# A minibinder against a Paenibacillaceae RCK N-terminal domain

A phenylalanine on one of the target's helices, beside a strand available for backbone pairing, was the landmark of this site. The target was an RCK N-terminal domain-containing protein from Paenibacillaceae, possibly just one domain of it. Every structure and outcome here was computed, and none was confirmed by experiment.

Target: MNKHENVILVSAPNLRGEQFVRALLHRHIPFAAIVNNEQEYERLLGLGVETIIAVDTSDEGVWPAAPDIGIGRVYLFERSLNQICRYLLICRKWSNNPIYVITEQVRPKLMYRGLGANYVIYASGQDSNFLITDEMTDHESTGEDDTK

Starting binder: GLTFEFDVTFEGPNASDEVLKRLKELYEKYEKKAKVVPDKNYIKLLQDFADEVRRETGMTAFFDVYVTN

The two are predicted to dock like this:
């Protein structure tokens, strides 16, 4: 069991994902974002995201190196089938921590699981607040003398 | 608010009758809890379910979660 603090990893290529990112930022919950293109990178910078990990998903023969940070729970919002499948394969190699896929698409239920998802959440609205657990929102304010 | 449903499957090396009986007991426990849990705690409840399954049986729980208005 590693005592290192693991950081939430988020792919936020759609409006629901951006809402989730905005909620994390508003609540001061630490996280890193993963992107595979410059447009998403610039968008997340504009939102105020401090840690953005850019990966190349276009070359199937090359696997991106794991980042130097400890990866905690992973939240992958689906924009396209190709992107989500590549992220699943990459993130599963980086970490054994739980991976959550959030999608509006109806697909064979074993597809996401076969690629490494622990939770596949089929959501029809834009509300992503149910993904924020009390544990996350109270992280800095739990009153644990987390230090010093 | 929101309506939640989940499906769960279990993967692992062991499927003795005793393990299967325990998995059924855990499923029934968490299904009951899921009927009354607040929306904001639903995902955490499933995390707790997965953790208890891993701890008691060594198996991994996988979830499909359906969220509708």
């Amino acid at each position: 069991m590693n005592k290192h603090e693991n950081v939430i990893l988020v792919s936020a290529p759609n409006l629901r994902g951006e809402q989730f990112v905005r909620a994390l930022l508003h609540r001061h919950i630490p996280f890193a974002a993963i992107v595979n293109n410059e447009q998403e990178y610039e968008r997340l910078l504009g939102l105020g995201v401090e840690t953005i990990i850019a990966v190349d998903t276009s070359d199937e023969g090359v696997w991106p190196a794991a980042p130097d940070i400890g990866i905690g729970r992973v939240y992958l919002f689906e924009r396209s089938l190709n992107q989500i499948c590549r992220y699943l394969l990459i993130c599963r190699k980086w970490s054994n921590n739980p991976i959550y896929v959030i999608t509006e698409q109806v697909r064979p239920k074993l597809m996401y699981r076969g690629l490494g998802a622990n939770y596949v959440i089929y959501a029809s609205g834009q509300d992503s607040n149910f993904l924020i657990t009390d544990e996350m929102t109270d992280h800095e304010s739990t009153g644990e003398d987390d230090t010093k | 608010g929101l309506t939640f449903e989940f499906d769960v499957t279990f993967e692992g090396p062991n499927a003795s009758d005793e393990v299967l009986k325990r998995l059924k007991e855990l499923y029934e426990k968490y299904e009951k809890k899921a009927k009354v849990v607040p929306d904001k705690n639903y995902i955490k409840l499933l995390q707790d379910f997965a953790d208890e399954v891993r701890r008691e049986t060594g198996m991994t729980a996988f979830f499909d979660v359906y969220v509708t208005n």

The binder had 69 residues, so any higher residue number belongs to the target. That phenylalanine, F130, met binder L2, F4, I43 and V67. The binder's second strand paired with the target's backbone from N118 to S124, while its first strand reached R113. Each mutant carried two binder substitutions and was compared with the current lead, initially the starting design.

## L46F and D64E

Binder L46 grazed target Y119, while D64 lay against K109 and hydrogen-bonded to Y122. The L46F/D64E variant showed greatly reduced predicted binding. No reliable bound arrangement emerged, leaving no contacts to interpret. Both side chains grew, so crowding was possible, but neither could be singled out.

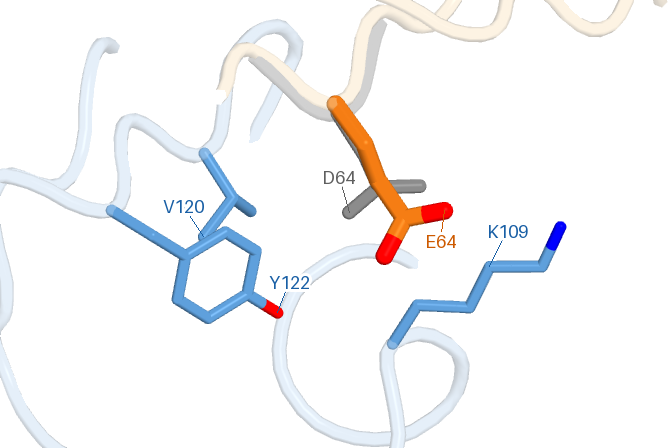
D64E near K109, V120 and Y122, with the old side chain gray, the new one orange and target residues blue. These views use one predicted model apiece and draw its polar contacts as dashes; the text goes by what most predictions agree on, which may be fewer bonds.

## E11D and V67A

Binder E11 formed a salt bridge with target R113, and V67 touched A123 and F130. In the E11D/V67A variant, modelled recognition was poorer than in the current lead. The shorter aspartate hardly reached R113, and alanine kept its backbone pairing but lost F130. Either loss could have outweighed a new hydrogen bond between binder N69 and S124.

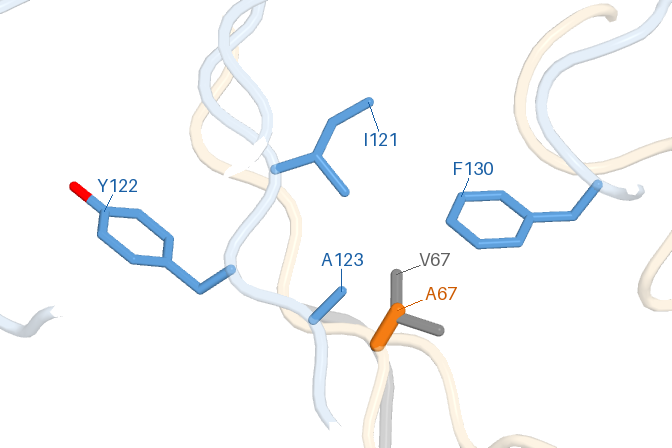
V67A with target I121, Y122, A123 and F130.

## E11W and I43V

E11W replaced the same partner of R113, while I43V shortened a helix residue resting on F130. I'd call this pair a loser for predicted binding. Valine kept F130 and added L131, and binder Y66 gained a hydrogen bond to K109. Tryptophan, however, found no lasting contact, making the missing salt bridge a plausible cause.

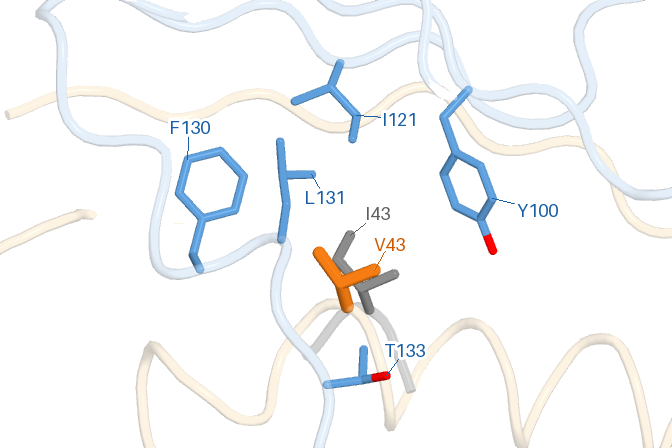
I43V with target Y100, I121, F130, L131 and T133.

## D39P and K44R

In the binder's second helix, D39 brushed F130 and K44 leaned on T133. With D39P and K44R, binding was expected to be better, and this mutant became the current lead. Arginine kept T133 and added a salt bridge to E135, which its long reach may have allowed. Proline still only brushed F130, though it might have steadied the helix.

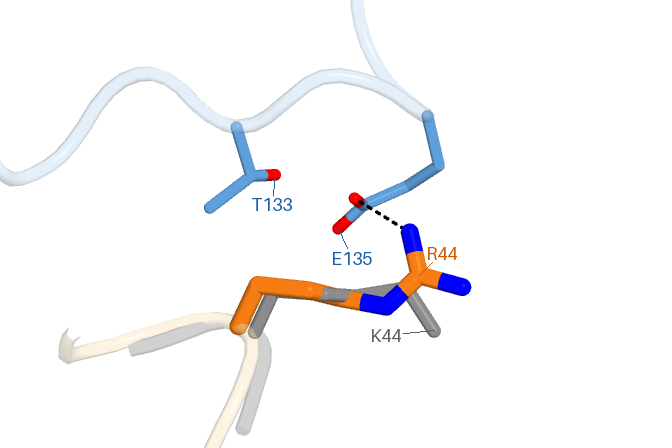
K44R with target T133 and E135.

## I43M and V65I

Binder I43 now touched F130 and T133, while V65, in the paired strand, contacted I121. The I43M/V65I variant showed improved predicted binding, and both substitutions were carried forward. Methionine spread across Y100, I121, F130 and L131, and isoleucine added Y119 without disturbing the pairing. Fuller coverage of this hydrophobic patch was the likely benefit, since burying nonpolar surface generally favors association.

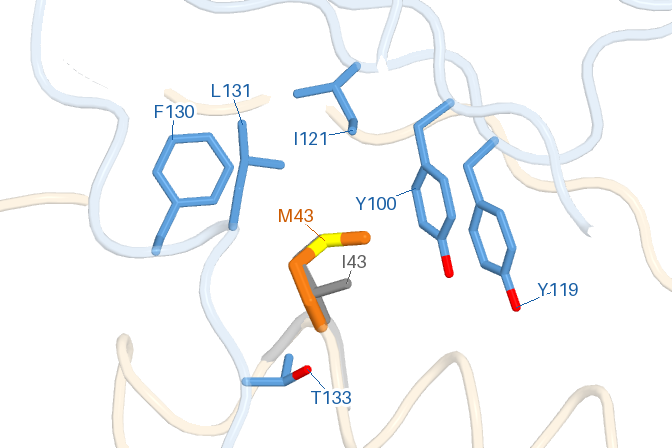
I43M with target Y100, Y119, I121, F130, L131 and T133.

## R44K and Y66S

Binder R44 touched T133 and bridged to E135, and Y66 lay against Y122. In the R44K/Y66S variant, computed recognition fell below that of the current lead. Lysine touched both partners without forming the salt bridge. Serine scarcely reached Y122, and binder D64 lost its hydrogen bond to that ring, so either side of the interface could have been responsible.

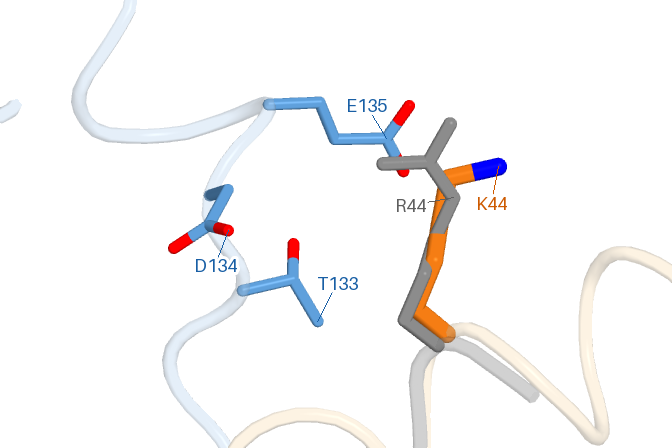
R44K with target T133, D134 and E135.

## Y42F and I65V

Binder Y42 had no persistent target contact, whereas I65 touched Y119 and I121. I'd call Y42F with I65V roughly neutral for predicted binding, and the current lead stayed. F42 remained uninvolved, and valine gave up Y119, which binder M43 picked up. This hinted that methionine had supplied more of the earlier gain, although Y42F kept the test from being clean.

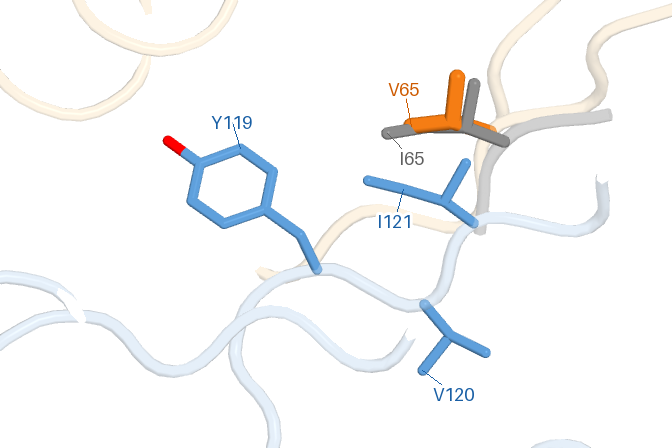
I65V with target Y119, V120 and I121.

## Q47V and Y66F

Binder Q47 hydrogen-bonded to target Y100, and Y66 rested on Y122. With Q47V and Y66F, binding was expected to be poorer. Phenylalanine preserved the ring contact, but valine, whose side chain cannot hydrogen-bond, only skimmed Y100 and Y119. The E11 salt bridge to R113 also disappeared, so lost polar contacts offered the likeliest explanation.

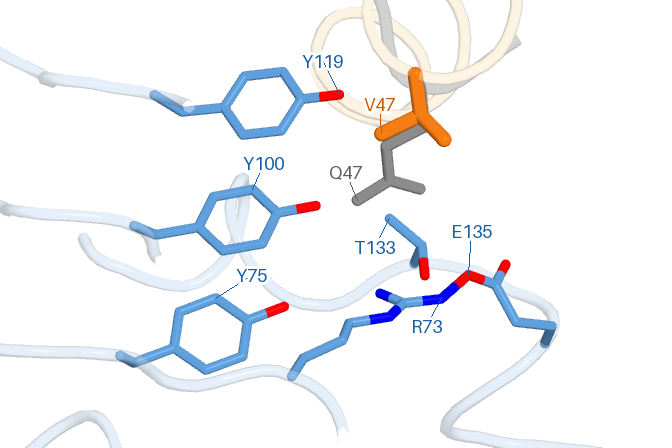
Q47V with target R73, Y75, Y100, Y119, T133 and E135.

## Q47E and F62K

Q47E put a charge on the partner of Y100, and F62K replaced a ring lying against R113, A117 and N118. The variant showed sharply reduced predicted binding. Glutamate kept Y100 and bridged to R73, but sat near the negative E135. Lysine hydrogen-bonded to the backbone of R113, whose salt bridge shifted from binder E11 to D64, while R44 left T133. Like charges at both sites and the missing ring may have outweighed the new bonds.

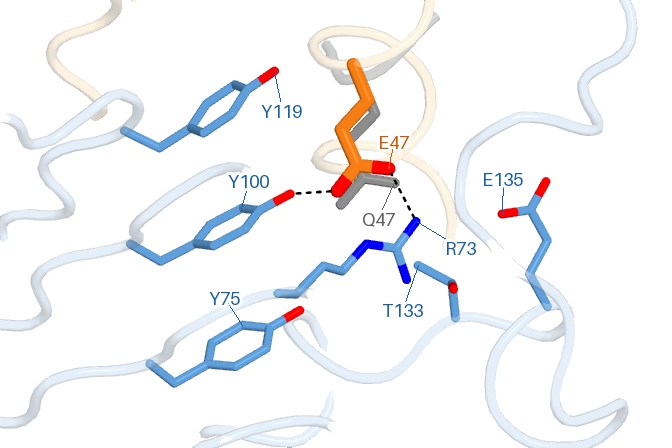
Q47E with target R73, Y75, Y100, Y119, T133 and E135.

## D64G and T68R

Binder D64 contacted K109 and hydrogen-bonded to Y122, while T68 grazed S124. In the D64G/T68R variant, modelled recognition was weaker than in the current lead. Arginine gained nothing, and glycine made only faint contact with K109 and V120. Removing the aspartate's interactions probably hurt, and glycine can also loosen a strand.

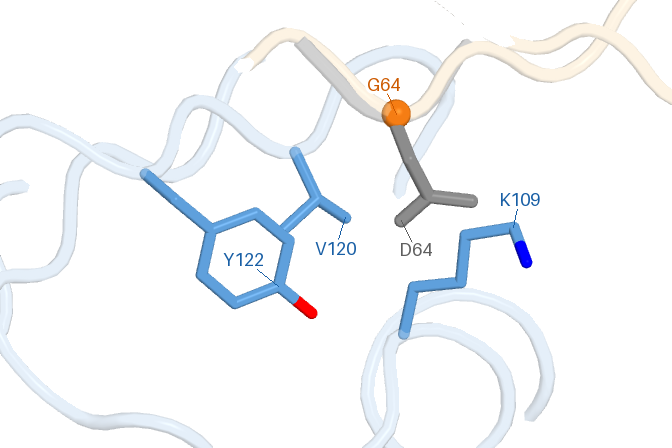
D64G with target K109, V120 and Y122.

## F4K and D64L

Binder F4 sat against F130, and D64 lay by K109 and Y122. I'd call F4K with D64L a heavy loser for predicted binding. The complex could not be modelled with confidence. Placing a charge at a hydrophobic contact and removing a hydrogen-bond acceptor were both plausible liabilities.

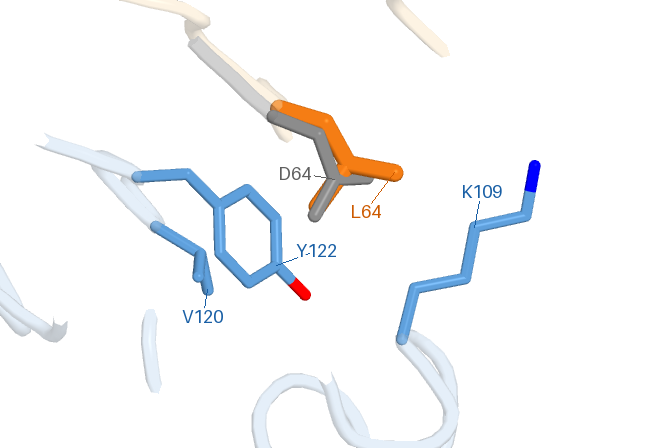
D64L with target K109, V120 and Y122.

## L2F and I65Y

Binder L2 lightly touched D127 and F130, while I65 contacted Y119 and I121. With L2F and I65Y, binding was expected to be far poorer. Again there was no dependable model of the complex. Tyrosine may have been too bulky where valine and isoleucine had fitted, though L2F could have contributed.

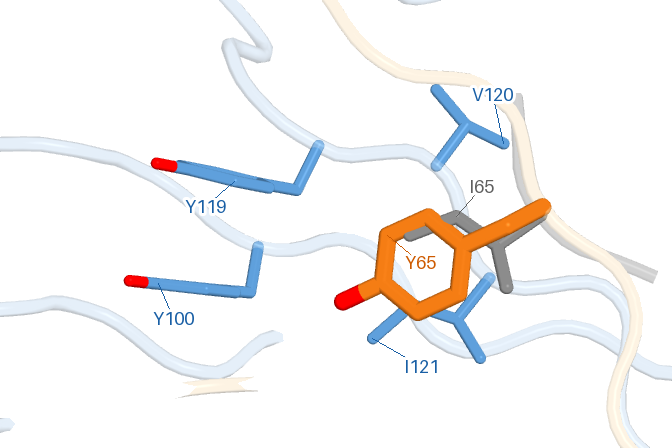
I65Y with target Y100, Y119, V120 and I121.

## T9S and L23A

Binder T9 hydrogen-bonded to R113, and L23, in the first helix, made no sustained target contact. The T9S/L23A variant showed improved predicted binding and became the current lead. Serine kept the hydrogen bond, alanine stayed out of the interface, and binder M43 lost contact with I121. The contacts did not explain this gain.

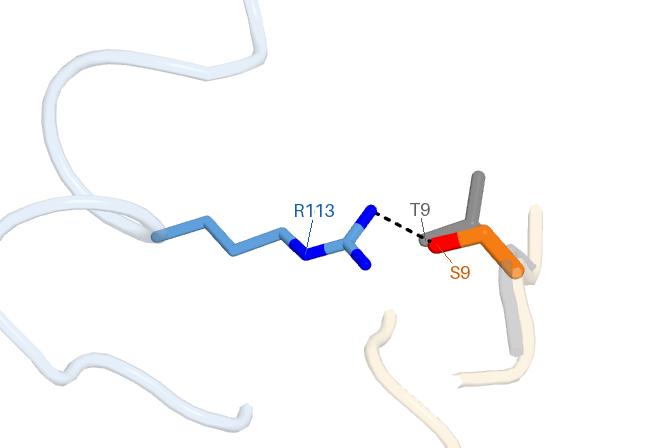
T9S with target R113.

## I65L and V67I

Binder I65 touched Y119 and I121, while V67 touched A123 and F130 and paired with the backbone of Y122 and S124. In the I65L/V67I variant, computed recognition was poorer than in the current lead. Leucine lost Y119. I67 reached I121, as did M43, but its backbone bond to S124 vanished, along with the hydrogen bond from D64 to Y122. The altered shapes may have disturbed the strand's fit.

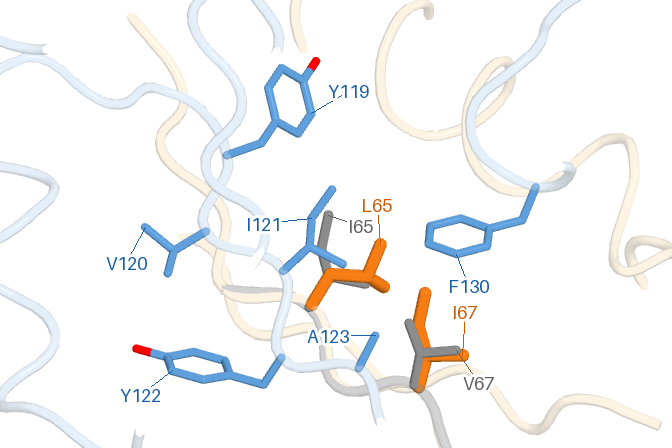
V67I and I65L with target Y119, V120, I121, Y122, A123 and F130.

## F62N and F63Y

Binder F62 lay against R113 and N118, and F63 touched Y119 while pairing with N118 and V120. I'd call F62N with F63Y a major loser for predicted binding. Tyrosine preserved the contacts at 63, and Q47 gained Y119. Asparagine hydrogen-bonded to N118 but abandoned R113. Both mutants lacking F62 fared much worse, suggesting that its ring mattered, although the added hydroxyl at 63 was not tested alone.

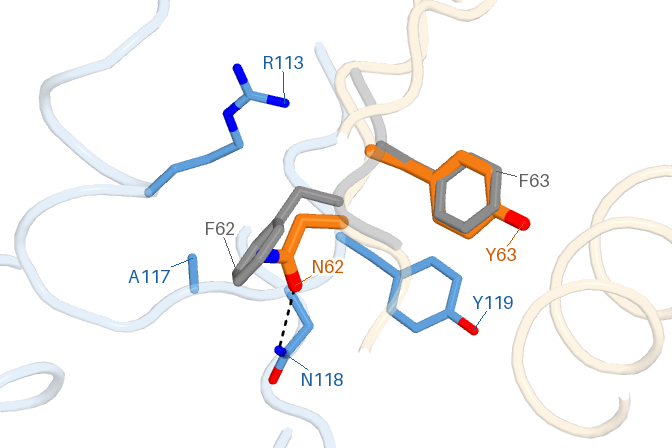
F63Y and F62N with target R113, A117, N118 and Y119.

## L2R and Q47E

Binder L2 now rested on F130, while Q47 touched R73 and hydrogen-bonded to Y100. With L2R and Q47E, binding was expected to be poorer. Arginine traded F130 for a salt bridge to D127, and M43 gained Y119 and I121. Glutamate again kept Y100, bridged to R73 and approached E135. The new salt bridges apparently could not offset that repulsion, the lost hydrophobic contact, or both.

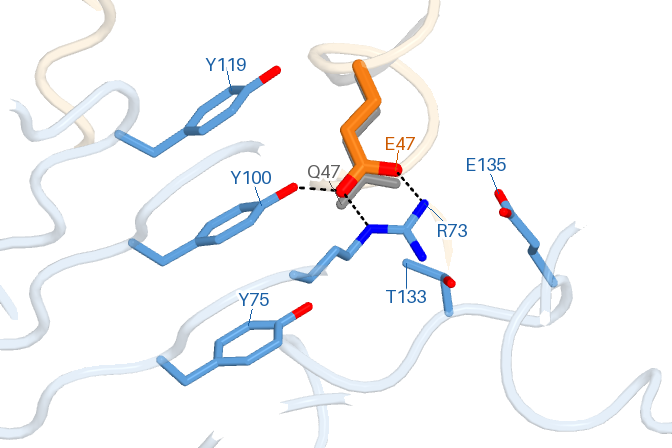
Q47E with target R73, Y75, Y100, Y119, T133 and E135.

## F4Y and Y66I

Binder F4 touched F130, and Y66 touched Y122. The F4Y/Y66I variant showed greatly reduced predicted binding. Y4 retained F130 and M43 regained I121, but isoleucine hardly met Y122, D64 lost hold of Y122, and I65 lost Y119. As with Y66S, removing the ring may have unsettled its neighbor D64, though a cost from F4Y remained possible.

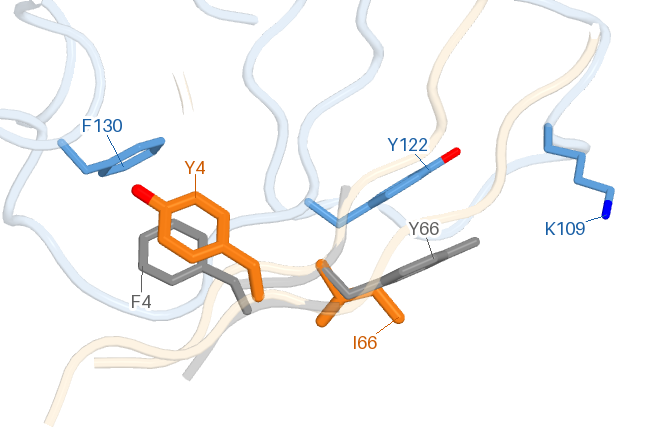
Y66I and F4Y with target K109, Y122 and F130.

## The final design

The best design overall was the T9S/L23A mutant, which also carried D39P, K44R, I43M and V65I. Its predicted binding was far better than the starting design's, and its interface was modelled confidently.

Final binder: GLTFEFDVSFEGPNASDEVLKRAKELYEKYEKKAKVVPPKNYMRLLQDFADEVRRETGMTAFFDIYVTN

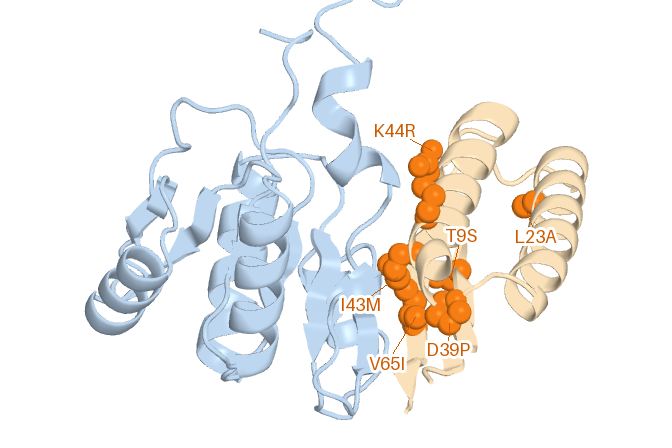
The final complex, with the target pale blue, the binder pale orange and side chains that differ from the start as orange spheres.

## What the target wanted from a binder

Because substitutions came in pairs, individual preferences remained inferences. The predictions favored a binder strand at 63–67 paired with target N118–S124, with isoleucine or valine at 65 and valine at 67. They favored hydrophobic cover for F130 from L2, F4, M43 and V67, with methionine also reaching Y100 and L131. Aromatic rings suited position 62, against R113, and position 66, against Y122.

Around that core, the predictions favored D64 for Y122, neutral Q47 for Y100, and E11 plus a small hydroxyl side chain at 9 for R113. The final model also held a salt bridge from binder D7 to K109. R44 stayed against T133, although its bridge to E135 did not persist.

The changes to avoid, on these predictions, were charges in place of the hydrophobic residues around F130, loss of the rings at 62 or 66, a bulky ring at 65, an acid at 47, and replacement of D64 or E11. New salt bridges were no guarantee of better predicted binding when they came at the expense of hydrophobic contact.